Editing a minibinder against a Ferrimonas histidine phosphatase family protein

The target was a histidine phosphatase family protein from Ferrimonas.

Target sequence: MELILLRHAKSSWASPVDGDWQRELSPRGRRALPKLVAQLGHWLQELDLIVSSDACRARLTAEAVSQAYPSAQLLVLPELYGASAEELYAQLERFLGRGGTQVWVGHNPAMEQLLGRWLTTELNKFPTAAMARLKLDAEGRLQGPIALWTPKWGESKLT

Starting minibinder: MENYSKEEFLRKMERGEIPVERVEITGFAYYAKAVPSFDGTRTVFDLMPAETFERYLAERRAQ

Predicted structure:
Amino acid sequence: MELILLRHAKSSWASPVDGDWQRELSPRGRRALPKLVAQLGHWLQELDLIVSSDACRARLTAEAVSQAYPSAQLLVLPELYGASAEELYAQLERFLGRGGTQVWVGHNPAMEQLLGRWLTTELNKFPTAAMARLKLDAEGRLQGPIALWTPKWGESKLT
Amino acid sequence: MENYSKEEFLRKMERGEIPVERVEITGFAYYAKAVPSFDGTRTVFDLMPAETFERYLAERRAQ
Repeated sequence: MELILLRHAKSSWASPVDGDWQRELSPRGRRALPKLVAQLGHWLQELDLIVSSDACRARLTAEAVSQAYPSAQLLVLPELYGASAEELYAQLERFLGRGGTQVWVGHNPAMEQLLGRWLTTELNKFPTAAMARLKLDAEGRLQGPIALWTPKWGESKLT
Repeated sequence: MENYSKEEFLRKMERGEIPVERVEITGFAYYAKAVPSFDGTRTVFDLMPAETFERYLAERRAQ
């Protein structure tokens, strides 16, 4: 299967409504959305599933992906907001058997720490709107190099 | 915006204030609530793991 880990686009602190999880995207965050969608077009022919936390910044990021891939199912898991890397993996593990191509939209530090599960080197940083592409087997084992993309620096590969 | 926090979702489920459907995904049970996408063009499903709700109810009864 192919897994895309996507850290939500940059959010704004300008006007929180009911607290952190309702913060909207910043102007920079909104400008990153077409860039990450374009990069997904280079990586993927089709997308089967999008899973997101319920935070507004994550849902807004996930819905931009959904608009580009209208055949993909969009699921929201409130368990992903504030999840540890282990809690995030526990949810992800339930969906490995579904296979296909999946985009998961979530938060640091869990996203960055989860990537450490497969990396042999330390990740320098996993900024907002960053994406990591992994090929996994049914047991969640990495099947090749990880591709990393950020809005600022573009694509690189990790081993 | 029609999105709720996890705590609000659990409370609304407990009080019967929102319709949910029990579904299974890859052998795991969830309660699914249908919500509109932010642009209103699609139906999105908010999923609460069934064991999370069961744990919530158990903790509420212990108080």

All structures were computed, and effects on binding were predicted by scoring the modelled interfaces rather than measured.

The first candidate carried L47→E in the binder's third strand, where the leucine lay against target L75 and shared backbone hydrogen bonds with target V76. It underperformed the starting design in silico by a wide margin. No reliable placement on the target emerged, probably because a charged carboxylate was poorly suited to this nonpolar site beside paired strands.

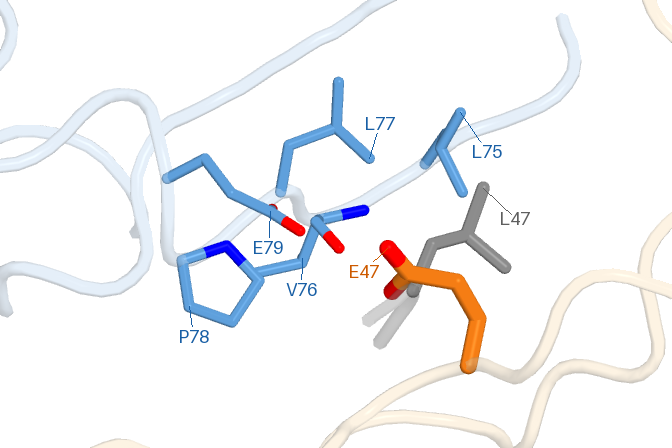
L47→E is shown near target L75, V76 and L77, with the old side chain gray, the new one orange and the target's residues blue. Here and below, any dashes link polar atoms that lie close in one sampled model; the text follows the consensus of the predictions, so the two can differ.

A32→S altered a residue in the binder's second strand that had no consistent contact with the target. The candidate was superior by the score and became the running best. The serine made no regular contact either, and binder M1 lost touch with target C56, so the contacts did not explain the gain.

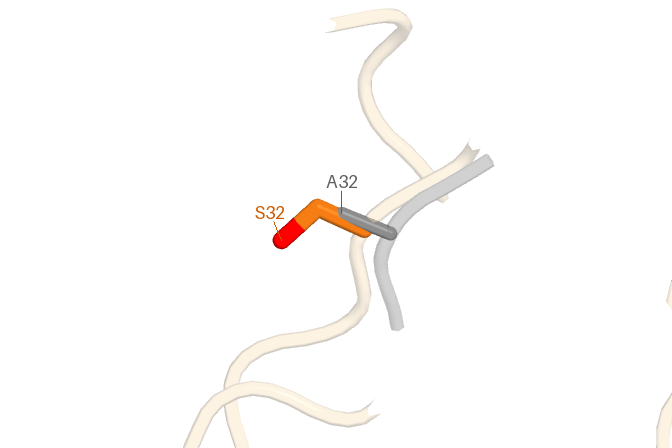
A32→S is shown with no target residue near enough to be drawn.

With S32 retained, Y30→G removed a side chain in the same strand that had rested on target L77 and F95. Predicted affinity decreased sharply, and the binder could not be positioned with confidence. Glycine offered nothing to cover those hydrophobic residues, and its flexibility may also have loosened the strand.

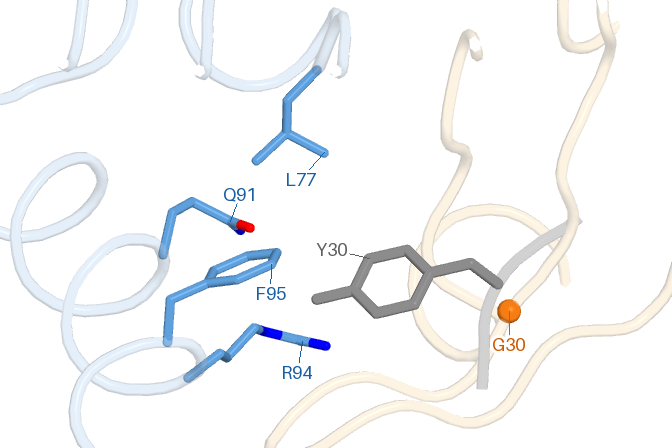
Y30→G is shown with target L77, Q91, R94 and F95.

D46→W replaced a third-strand aspartate that, in the running best, formed a salt bridge with target R59. This candidate was expected to be a stronger binder, and the edit was carried forward. The tryptophan spread over target R59, V76 and P78. Elsewhere, the backbone of binder E2 gained a hydrogen bond to R59 and binder M48 reached P78, while binder Y30 lost contact with target L77. A broad ring, able to cover both nonpolar residues and an arginine, was apparently worth more than the charge pair.

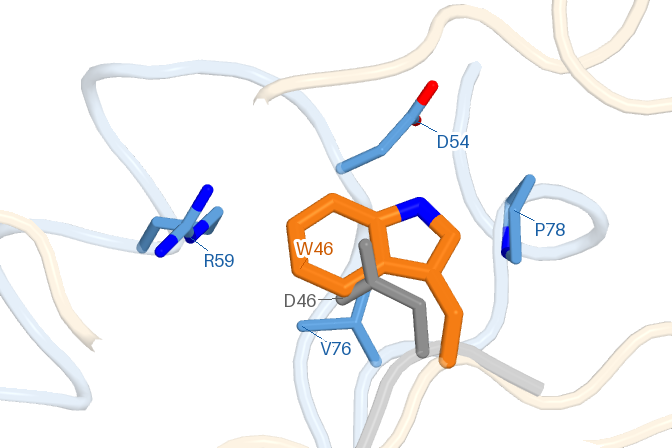
D46→W is shown with target D54, R59, V76 and P78.

In the binder's first helix, K6→S shortened a lysine that touched target P78 and formed a salt bridge with target E79. Predicted affinity was essentially unchanged, and the edit was not kept. The serine hydrogen-bonded to the backbone of P78 and E79, perhaps offsetting the missing salt bridge and the loss of binder M48's contact with P78.

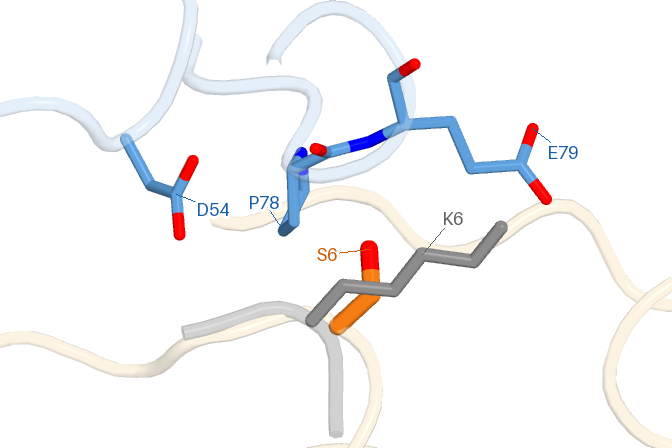
K6→S is shown with target D54, P78 and E79.

Y30→K put a positive charge in place of the binder tyrosine that still leaned on target F95. The result was far inferior by the score. The lysine formed a salt bridge with target E79 but sat near the like charge of target R94. Binder K6 lost its own bridge to E79, and binder E2 and T26 lost hydrogen bonds to target R59 and R94, respectively. The new ion pair seemed a poor substitute for an aromatic ring against F95.

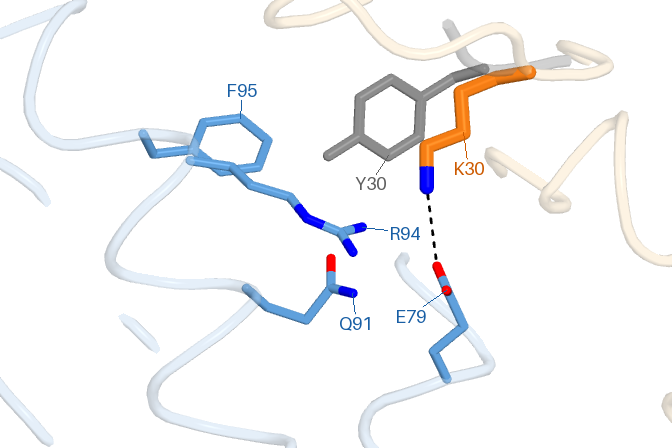
Y30→K is shown with target E79, Q91, R94 and F95.

K6→A returned to the binder lysine that contacted target P78 and E79. The candidate outperformed the running best in silico and took its place, carrying S32 and W46 with it. Alanine kept the contact with P78, and the backbone of binder P36 gained a hydrogen bond to target R59, although binder M48 left P78. As with serine, the salt bridge appeared dispensable. Alanine may have done better because its methyl group suited the proline and it favors a helix.

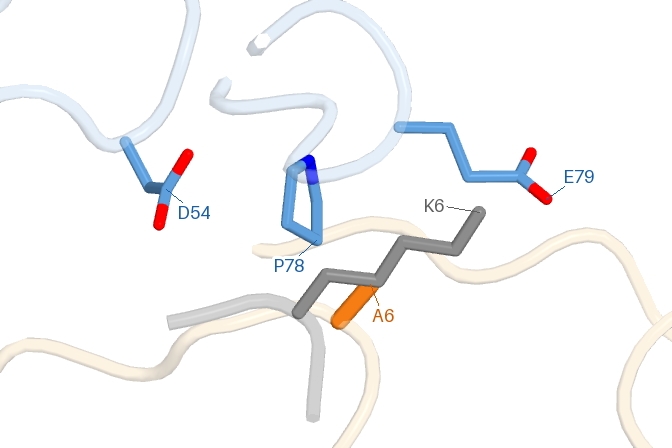
K6→A is shown with target D54, P78 and E79.

F45→V changed a third-strand binder residue that engaged the target through backbone hydrogen bonds with L74 and V76. The edit was expected to hurt substantially. Valine preserved those bonds and even touched target L75, while binder P36 lost its bond to target R59. These small differences hardly accounted for so large a drop; the phenyl ring may have been supporting the binder's own fold.

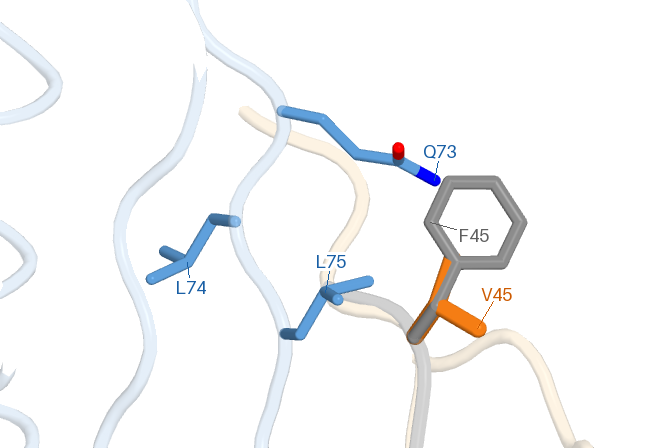
F45→V is shown with target Q73, L74 and L75.

Binder L47, now against target L75 and L77 and still backbone-paired with V76, was the site of L47→I. The candidate was level with the running best by the score and was set aside. Isoleucine reproduced the same contacts. Taken with the glutamate result, this suggested that hydrophobic character mattered more here than the exact branching.

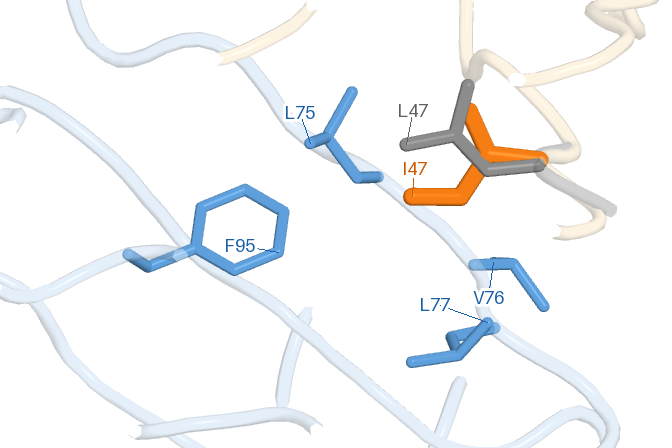
L47→I is shown with target L75, V76, L77 and F95.

Y30→Q exchanged the binder ring lying on target F95 for a neutral amide. This candidate was expected to be a much weaker binder. The glutamine hydrogen-bonded to target R94, and the binder shifted, bringing its A6 to target F95 and its L10 to target L49 and Q73. Binder E2 and N3 lost their hydrogen bonds to the target. Glycine, lysine and glutamine all lacked the ring, which suggested that it helped fix the binder's position.

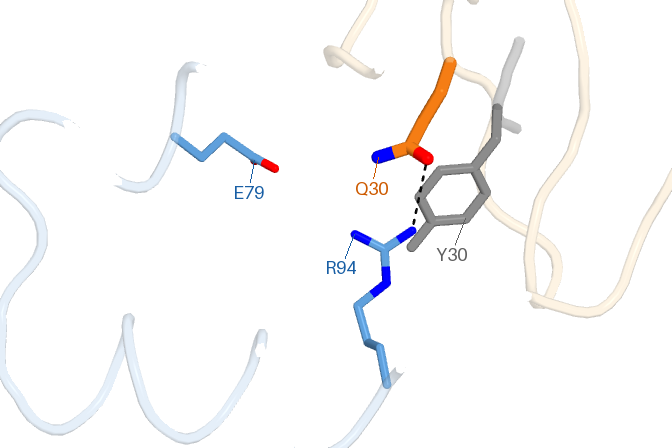
Y30→Q is shown with target E79 and R94, with the old binder laid onto the new pose.

P49→L altered the binder's third strand where the proline met target E79. It was expected neither to help nor to hurt appreciably, and proline stayed. The leucine touched target R94 instead, while binder E51 lost its salt bridge to that arginine, so gain and loss may have cancelled.

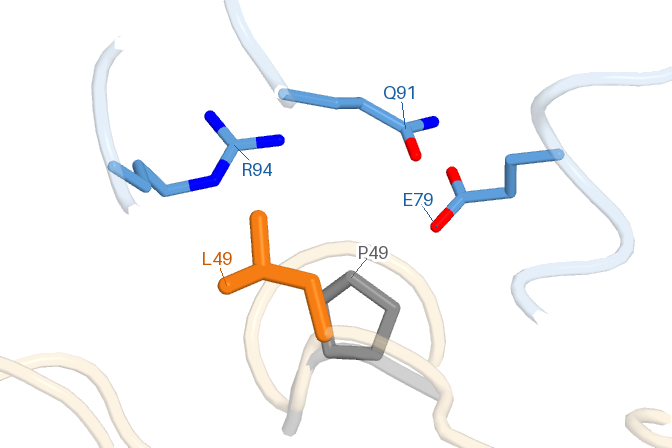
P49→L is shown with target E79, Q91 and R94.

Near the binder's N-terminus, E2→M replaced a loop residue whose backbone hydrogen-bonded to target R59. Predicted affinity decreased. Methionine kept that bond, but the one from binder P36 to R59 disappeared. The contacts gave no clear cause, though a negative charge in the neighborhood of the arginine may have been useful.

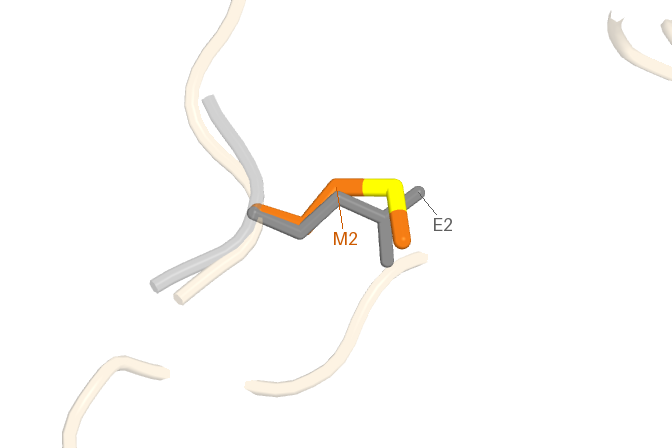
E2→M is shown with no target residue within drawing range.

F38→L trimmed a binder loop residue whose side chain lay across target C56, R59, L60 and E63 and whose backbone hydrogen-bonded to E63. The candidate underperformed in silico. Leucine held on to E63 alone, and binder P36 and S37 lost their contacts with R59 and E63, respectively. Binder M1 reached target C56 and R59, and binder R42 touched target S66, without making up the difference. Leucine was probably too small to span this helical surface.

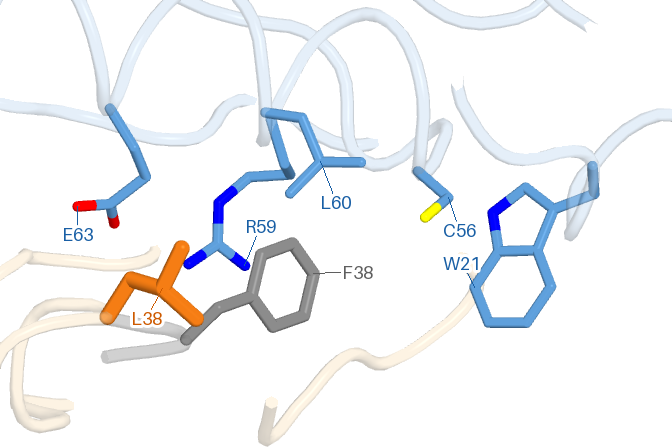
F38→L is shown with target W21, C56, R59, L60 and E63.

N3→Q lengthened a binder loop residue that hydrogen-bonded to target R59 and the backbone of target D54. The edit was expected to hurt. Glutamine made neither bond and rested on target W21, and binder P36 again lost its bond to R59. The extra methylene likely carried the amide past its partners.

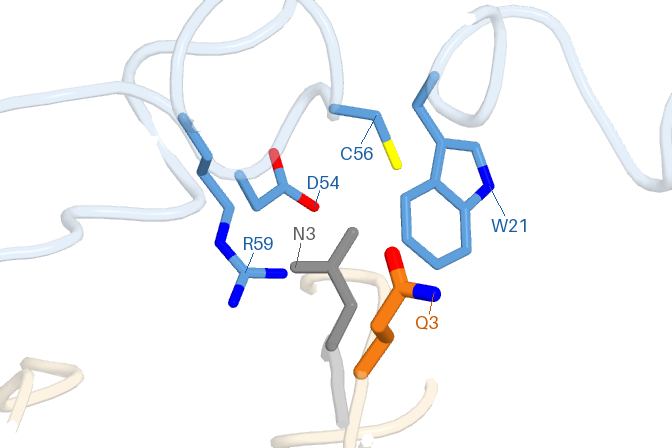
N3→Q is shown with target W21, D54, C56 and R59.

F45→Y added a hydroxyl to the binder residue that was backbone-paired with target L74 and V76. The candidate matched the running best in silico and was not adopted. Tyrosine maintained the pairing and touched target L75. Since valine had made the same contacts and fared far worse, the aromatic ring seemed to be the important feature.

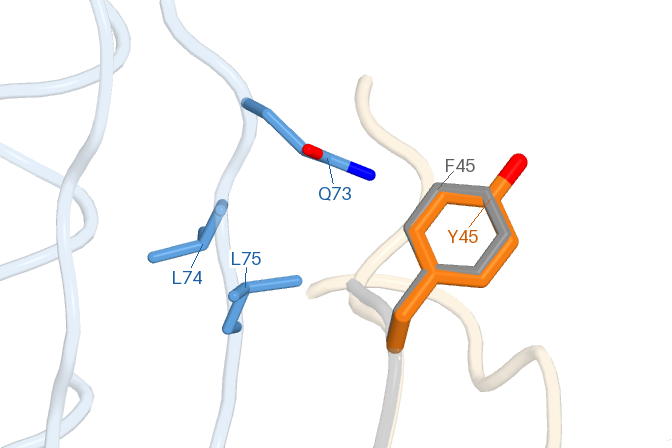
F45→Y is shown with target Q73, L74 and L75.

N3→W placed a large ring where the binder's asparagine bonded to target D54 and R59. It was inferior by the score. The tryptophan lay on target R59 and V76, but the asparagine's bonds were gone, and binder E2, P36 and W46 all lost contact with R59. It may have competed with W46 for the same surface. Both substitutions at this position pointed to a need for a short polar side chain.

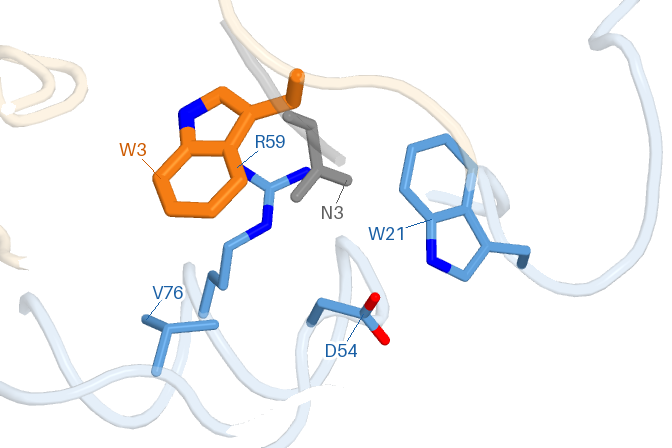
N3→W is shown with target W21, D54, R59 and V76.

R42→Q removed the charge from a binder loop residue that lay against target P70. A large decrease in predicted affinity followed. The binder moved, leaving the glutamine against target P151, and binder F38 lost contact with target C56. The arginine's length or charge may have helped seat this loop, but its contact with P70 alone did not explain the size of the effect.

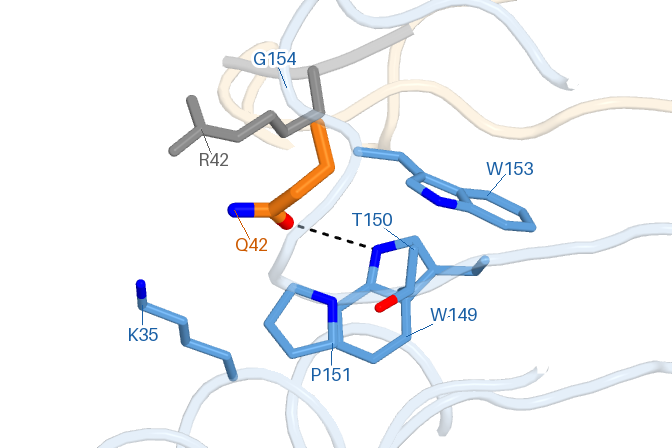
R42→Q is shown with target K35, W149, P151 and W153, with the old binder laid onto the new pose.

The best design overall was K6→A/A32→S/D46→W. It far outperformed the starting design in silico, and its interface was predicted with confidence.

Final minibinder: MENYSAEEFLRKMERGEIPVERVEITGFAYYSKAVPSFDGTRTVFWLMPAETFERYLAERRAQ

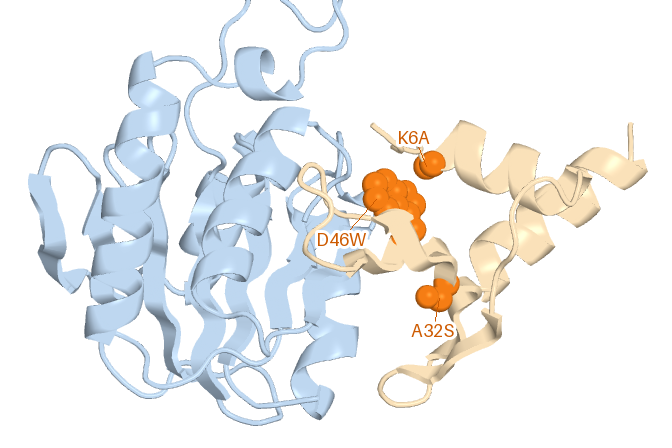
The final complex is shown with the target pale blue, the binder pale orange and the side chains that differ from the start as orange spheres.

The predictions favored a binder that paired its third strand with target L74 and V76 through the backbone of positions 45 and 47, with large nonpolar side chains around that pairing. On the binder, this meant leucine or isoleucine at 47 against target L75 and L77, tryptophan at 46 over target R59, V76 and P78, and phenylalanine or tyrosine at 45. Aromatic rings were also preferred at 30, against target F95, and at 38, across the target helix bearing R59, L60 and E63.

Around this core, the predictions favored asparagine at binder position 3 for hydrogen bonds to target D54 and R59, alanine at 6 beside target P78, and arginine at 42 beside target P70. Glutamate at 2 and serine at 32 were preferred for less clear reasons, while 49 accepted proline or leucine. The changes to avoid were a negative charge at 47, loss of the ring at 30, 38 or 45, a larger residue at 3, and glutamine at 42. Salt bridges from binder positions 6 and 46 could be given up for well-fitting nonpolar contacts.